Designing a nanobody against a biotin/lipoyl attachment domain

A lysine flanked by two methionines stands out at this site, a motif known for carrying biotin in domains of this family. The target is the biotin/lipoyl attachment domain-containing protein of an unclassified Candidatus Arthromitus, and the binder is a nanobody. All structures and binding effects here are computed, and only experiments could confirm them.

Target sequence: MKVYRIKVNGKVYEVEVELVENKDGNLTETPNKESHVPNVIERDKSEGNGENVKAPMQGSILSIKVSKGDRVLKGDTLLVLEAMKMENEILAPVSGMVSDIFVSEGKSVNNEDVLLVIS

Starting nanobody: QVQLVESGGGLVQPGGSLRLSCAASGFTGEFYQWSWVRQAPGEGFEWVSSIYWNGRTRDGDSAKGRFTTSRDDAKNTLYLQMSNLQPEDTGVYYCATLGLSPDYGYSFSWGQGTQVTVSS

In silico complex, binder last:
Amino acid sequence: MKVYRIKVNGKVYEVEVELVENKDGNLTETPNKESHVPNVIERDKSEGNGENVKAPMQGSILSIKVSKGDRVLKGDTLLVLEAMKMENEILAPVSGMVSDIFVSEGKSVNNEDVLLVIS
Amino acid sequence: QVQLVESGGGLVQPGGSLRLSCAASGFTGEFYQWSWVRQAPGEGFEWVSSIYWNGRTRDGDSAKGRFTTSRDDAKNTLYLQMSNLQPEDTGVYYCATLGLSPDYGYSFSWGQGTQVTVSS
Repeated sequence: MKVYRIKVNGKVYEVEVELVENKDGNLTETPNKESHVPNVIERDKSEGNGENVKAPMQGSILSIKVSKGDRVLKGDTLLVLEAMKMENEILAPVSGMVSDIFVSEGKSVNNEDVLLVIS
Repeated sequence: QVQLVESGGGLVQPGGSLRLSCAASGFTGEFYQWSWVRQAPGEGFEWVSSIYWNGRTRDGDSAKGRFTTSRDDAKNTLYLQMSNLQPEDTGVYYCATLGLSPDYGYSFSWGQGTQVTVSS
């Protein structure tokens, strides 16, 4: 079994490629994120476990720009927090999928409250 | 930690222009937001504008169409170009940063402000 290093969106991934019988197939194609080999992957996420996105200060949720199940890229706007009279866009710190959202529009949050998780 | 120093304020006639600067020293983090906030005498704080680590900007209602926020990463400096200034723009203008780093989480810093006075 061979392990390849690939770079996607500035992140380096290691993937394992298994040779299967190939008559008309091309098993040497660079696997994307889809590979079901155990070592991918998290499959295409940075380090696999969910990343908690926390409130940087006390404030109110003005709008939520994503839904559970959405894929996001590093830097995408997740939500807007009003604090100190400022509208603060909370941006994705990593690429991944929004696996849970713990807040709703209009809710107050405290410093360090978990807002959502990216897996 | 980040230290912020605002400058470029002063007295200007109505309709005039000013360019404010905010020099940052220290580590600002990988994912940062820089904001301009102002306070008129006897008033609360009002958000003016923000720029994010990816270059995106957001403007508050008072800034739309008149103010442009930009940054120079090589100088670690935030700018606010203000045009068509009016007496109601008078106040102290503050620079604030909100940074996120993997090691420290969120950090927030605020400068001492620079006075802008718009008067005949």

Numbering runs sequentially along each chain and follows no antibody scheme. Each mutant is made from the best design so far and compared with it. At first that is the starting nanobody, which cannot be placed reliably on the target.

The first mutant combines S35A in CDR1, Y52Q in CDR2 and Y106W in CDR3, and is predicted to bind worse. It removes a hydroxyl, trades one ring for an amide and enlarges another. Neither version docks convincingly, so no contacts explain the loss, and the edits are dropped.

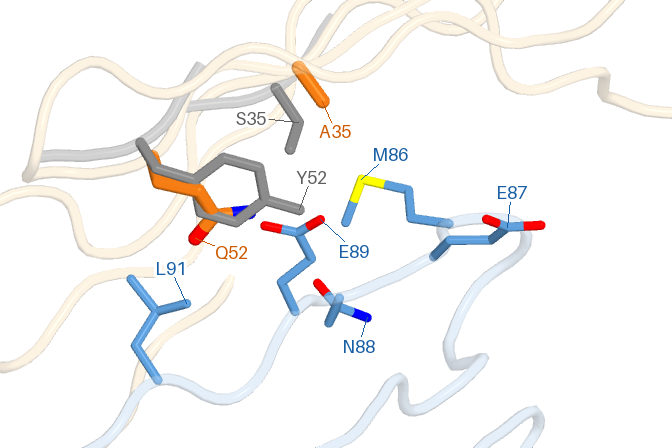
Y52Q and S35A are shown with target Met86, Glu87, Asn88, Glu89 and Leu91, with old side chains gray, new ones orange and target residues blue. Each close-up shows one of several predicted models, with close polar atoms joined by dashes; the text counts only contacts that most of the models share.

S50G in CDR2 with L98E in CDR3 gives lower predicted affinity. One edit removes a side chain and the other turns a hydrophobic residue into an acid, but the binding geometry remains too uncertain to suggest a cause. The starting design stays.

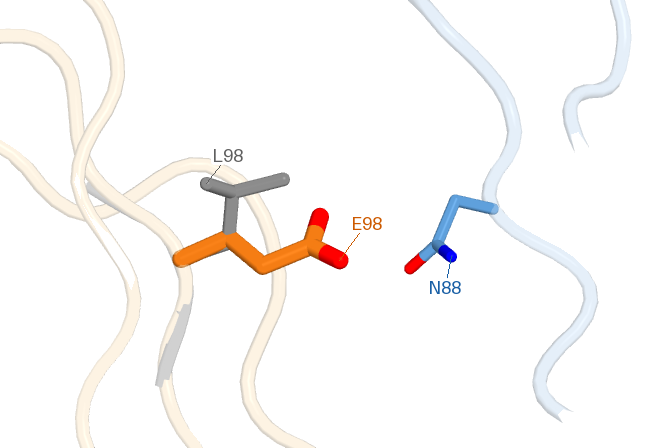
L98E is shown with target Asn88, with the old binder laid onto the new pose.

W53K, alone in CDR2, is predicted to bind far better. The nanobody now takes a well-defined position on the target, yet its Lys53 makes no lasting contact there. Exchanging a bulky indole for a flexible cation may remove an obstruction or suit the acidic residues of the site, though the contacts establish neither. This mutant becomes the best design so far.

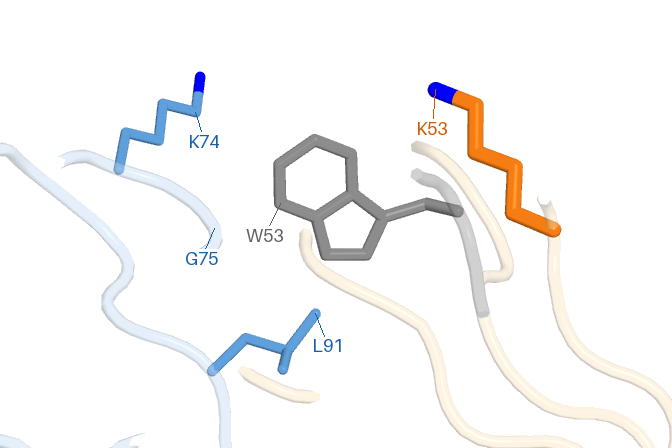
W53K is shown with target Lys74, Gly75 and Leu91.

The mutant carrying S35T, Y52I and Y106Q is far inferior by the score. Beforehand, binder Ser35 rests against target Met86, and binder Tyr52 grazes target Glu87. Binder Tyr106 lies on a hydrophobic patch of target Val53, Pro56 and Ile90 and hydrogen bonds to the backbone of target Leu91. With both rings gone and a branch added at position 35, reliable docking disappears. Any of the edits could be responsible, and none is kept.

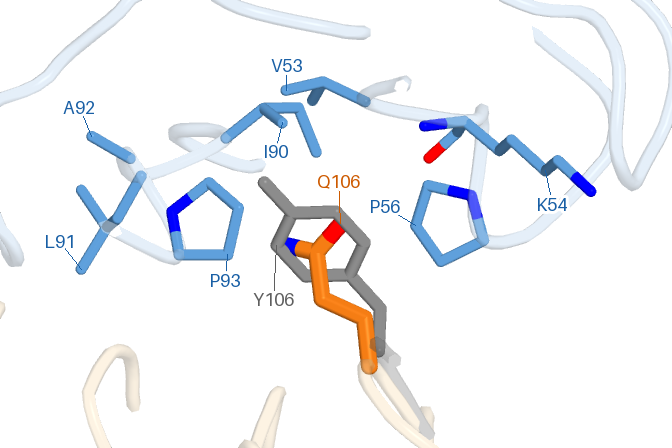
Y106Q is shown with target residues including Val53, Pro56, Ile90 and Leu91.

D103K and Y106N, both in CDR3, are together predicted to be helpful. Position 103 reverses its charge without holding on to the target in either form. Binder Asn106 gives up the tyrosine's contact with target Val53 but keeps target Pro56, Ile90 and the backbone hydrogen bond to Leu91. The ring therefore seems dispensable, although the gain cannot be assigned to either edit. Both are carried forward.

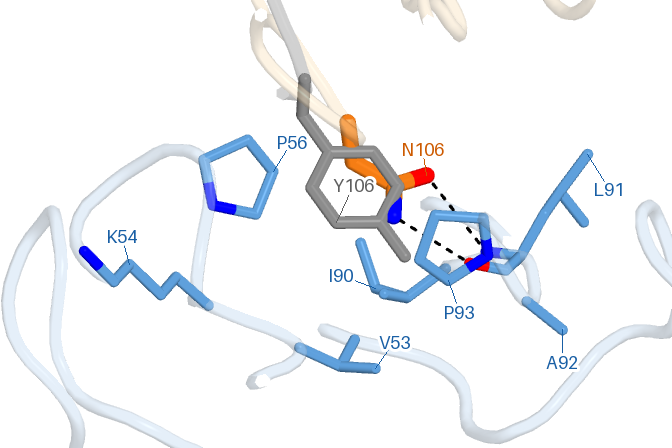
Y106N is shown with target residues including Val53, Pro56, Ile90 and Leu91.

With G29R in CDR1, predicted affinity is lower. Neither the glycine nor the arginine engages the target steadily, but the nanobody shifts its position. Contacts at the edited residue do not explain the loss, and the glycine stays.

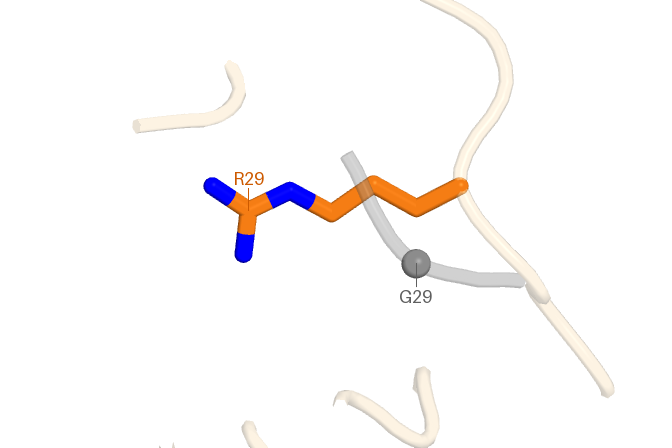
G29R is shown, with no target residue near enough to draw.

Y52F, K53W and Y104R together are predicted to bind far worse. Binder Phe52 lies against target Glu89 just as the tyrosine does, and binder positions 53 and 104 have no persistent partner before or after. The contacts thus offer little explanation. The return of tryptophan is a reasonable suspect, since it undoes an edit that is predicted to help on its own. The mutant is discarded.

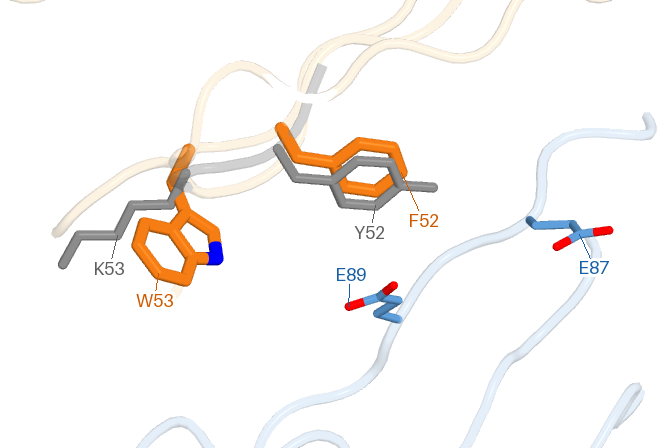
Y52F and K53W are shown with target Glu87 and Glu89.

The single edit N106R is predicted to be very harmful. Binder Asn106 fits against target Pro56 and Ile90 while bonding to the Leu91 backbone, whereas the arginine mutant has no dependable placement. A long, charged side chain probably suits this largely nonpolar patch poorly. Asparagine is retained.

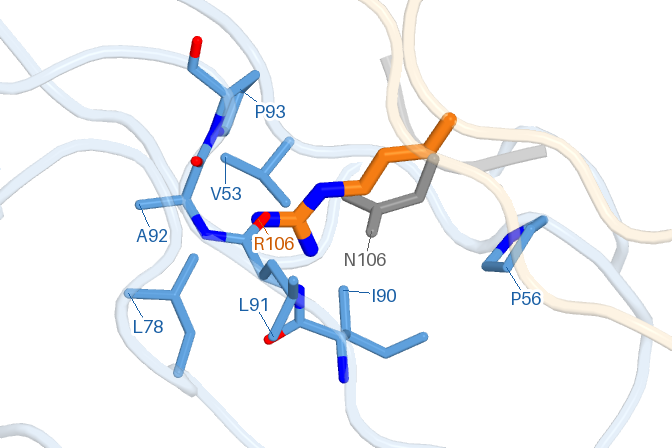
N106R is laid onto the earlier design's pose, with target residues including Pro56, Ile90 and Leu91.

Combining G29R, Y104R and S107Y gives a mutant that is superior by the score. Neither new arginine settles on the target, and Tyr107 in CDR3 only brushes target Pro56, as the serine does. Elsewhere, binder Ala96 gains contact with target Met86, which hints at an indirect change in seating. All three edits are kept. Notice that G29R alone is predicted to be harmful, so either its effect depends on context or its companions outweigh it.

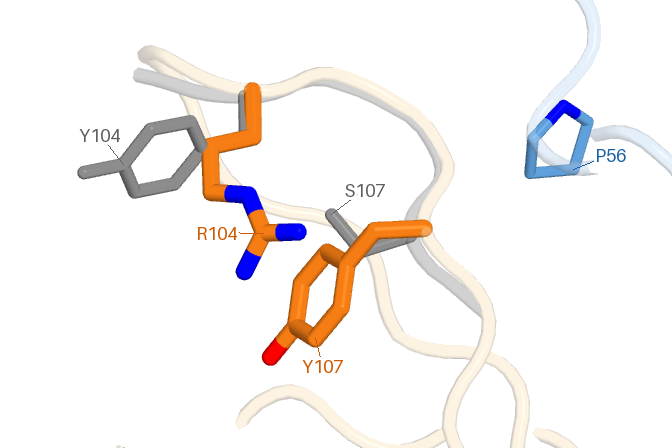
S107Y and Y104R are shown with target Pro56.

Predicted affinity is much lower with the CDR3 pair L98F and Y107T. Binder Leu98 sits against target Pro56 and Asn88, and phenylalanine additionally reaches target Met57, while binder position 107 still skims target Pro56. However, the nanobody moves, and target Glu89 loses both its backbone hydrogen bond with binder Gln33 and its packing with binder Tyr52. The larger ring may win a local contact at the expense of the wider fit, though it is not tested alone. Neither edit is kept.

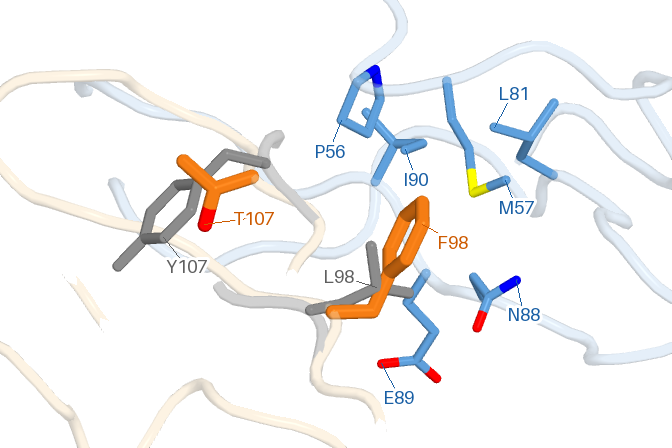
L98F and Y107T are shown with target residues including Pro56, Met57 and Asn88, with the old binder laid onto the new pose.

Q33R, N54D and G99L, one in each CDR, are far inferior by the score. Binder Gln33 hydrogen bonds to the backbone of target Glu87 and Glu89, while binder Asn54 and Gly99 have no stable contacts. The mutant cannot be placed with confidence. An amide can both donate and accept hydrogen bonds along an exposed strand, so its loss is a plausible cause, although the other edits could disturb their loops. The best design so far stands.

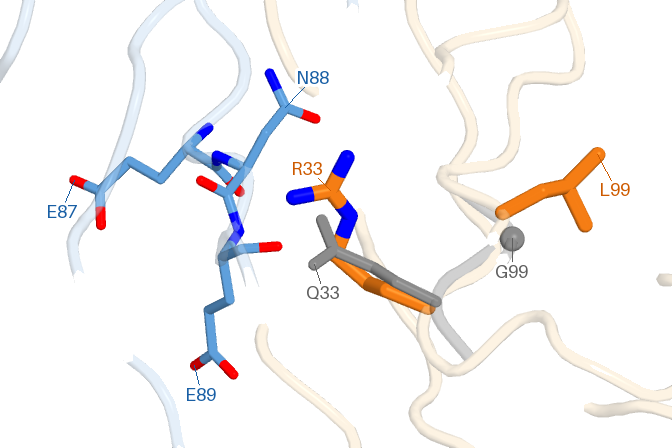
Q33R and G99L are laid onto the earlier design's pose, with target Glu87, Asn88 and Glu89.

The mutant with R29D, N54H and Y107G is predicted to bind much worse. Of the binder residues replaced, only Tyr107 has even a light lasting contact, with target Pro56, yet the defined binding mode vanishes. Direct contacts do not account for this, and altered charge or a more flexible CDR3 are only possibilities. These edits are set aside.

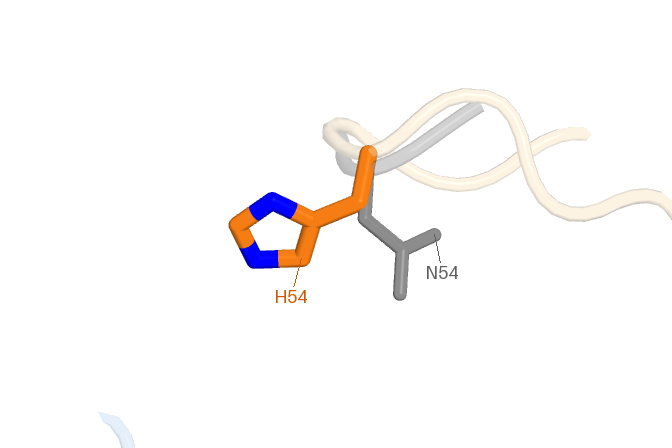
N54H is laid onto the earlier design's pose, with no target residue near enough to draw.

Y52L, L98R and N106Y are jointly predicted to be very harmful. All replace residues that touch the target: binder Tyr52 on target Glu89, binder Leu98 on target Pro56 and Asn88, and binder Asn106 on target Pro56, Ile90 and the Leu91 backbone. No trustworthy pose remains. Tyrosine at 106 is compatible with docking in an earlier design, so suspicion leans toward the charge at 98 or the lost ring at 52. The mutant is dropped.

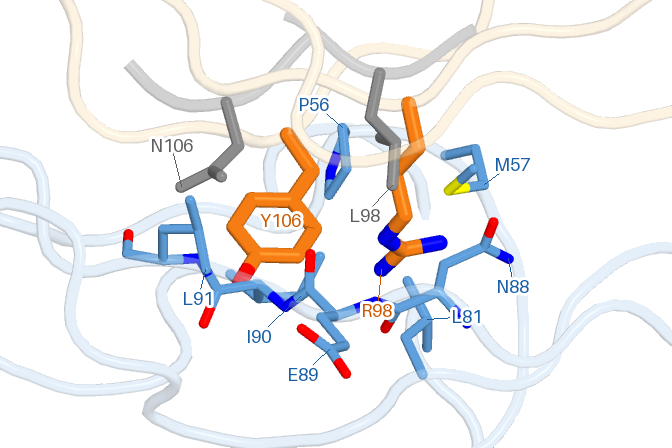
N106Y and L98R are laid onto the earlier design's pose, with target residues including Pro56, Asn88, Ile90 and Leu91.

N106Q by itself makes predicted affinity far lower. Glutamine preserves the contacts with target Pro56 and Ile90 and the bond to the Leu91 backbone, and it even adds packing against that leucine. Meanwhile, binder Ala96 loses touch with target Met86. Size alone is an unlikely cause, since the larger tyrosine can be accommodated here. Perhaps holding the same bond with an amide one methylene farther out changes how the nanobody sits. Asparagine stays.

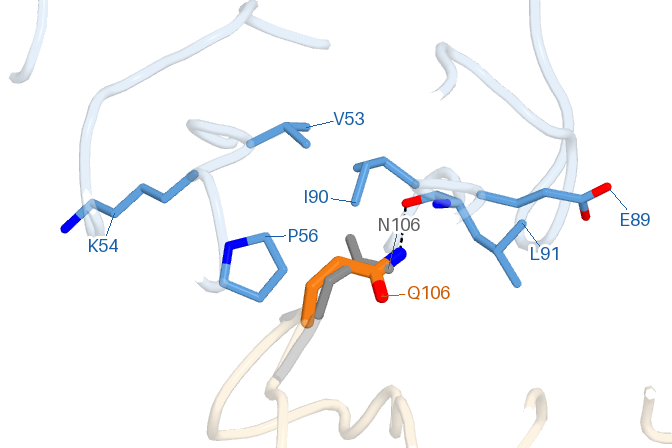
N106Q is shown with target residues including Pro56, Ile90 and Leu91.

S35G in CDR1 is far inferior by the score. Binder Ser35 makes only glancing contact with target Met86, yet with glycine the complex is no longer well defined. So light a contact hardly explains the loss, and the serine may instead support the nanobody's own structure. It is retained.

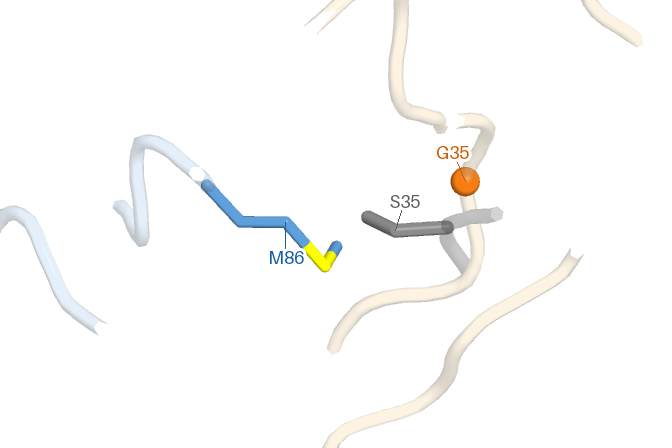
S35G is shown with target Met86.

F31I, also in CDR1, is predicted to bind better. Neither the ring nor its branched replacement holds a contact with the target. In CDR2, however, binder Tyr52 gains a hydrogen bond to the backbone of target Glu87, and binder Lys53 comes to rest on target Leu91. The edit seems to act indirectly, by letting the neighboring loop settle, and it is kept.

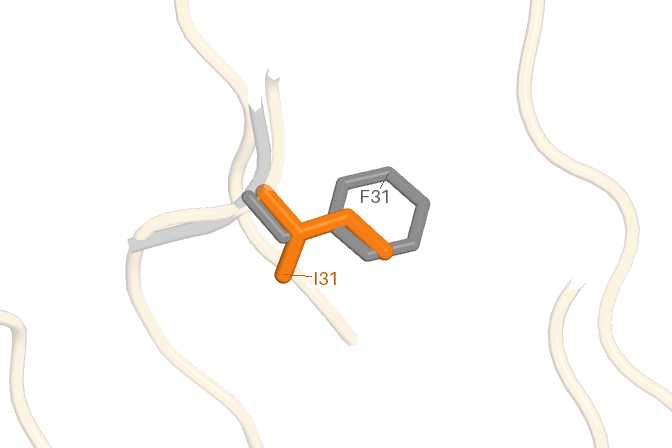
F31I is shown with the old binder laid onto the new pose and no target residue near enough to draw.

This last mutant is the best design overall. It carries G29R, F31I, W53K, D103K, Y104R, Y106N and S107Y, has a confidently modelled interface, and is predicted to bind far better than the start.

Final nanobody: QVQLVESGGGLVQPGGSLRLSCAASGFTREIYQWSWVRQAPGEGFEWVSSIYKNGRTRDGDSAKGRFTTSRDDAKNTLYLQMSNLQPEDTGVYYCATLGLSPKRGNYFSWGQGTQVTVSS

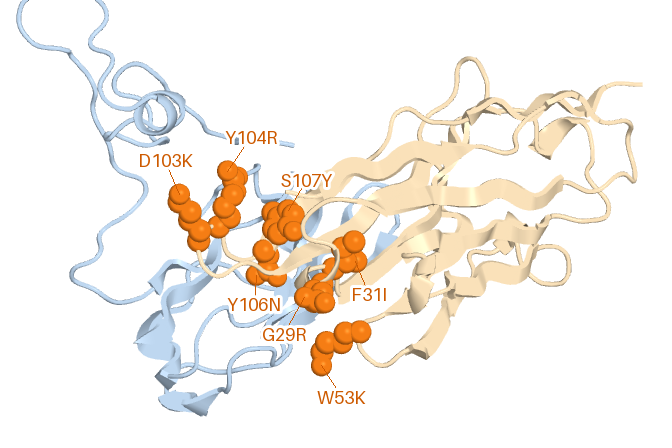
The final complex is shown with the target pale blue, the binder pale orange and side chains that differ from the start as orange spheres.

The predictions favor a binder that follows the target strand from Met86 to Leu91 and offers polar groups to its backbone. Binder Tyr32, Gln33, Tyr52 and Asn106 supply these hydrogen bonds, while binder Arg56 and Arg58 form salt bridges with target Glu89 and Glu87, respectively. Hydrophobic residues surround them. Framework Val37, Phe45, Trp47 and Trp110 cover the target's Met84, Lys85 and Met86. In CDR3, Leu98 and Phe108 meet target Pro56 and Met57, and Leu100 meets target Leu91 and Pro93. Many of these roles rest on the modelled structure alone.

Single edits give the clearest predicted preferences in the binder: asparagine over glutamine or arginine at 106, serine over glycine at 35, lysine over tryptophan at 53, and isoleucine over phenylalanine at 31. Combined edits suggest, less firmly, keeping the amide at 33 and the tyrosine at 52, and avoiding a charge or a ring at 98. The predictions also disfavor longer side chains that gain a local contact while loosening the hold on target Met86 or Glu89.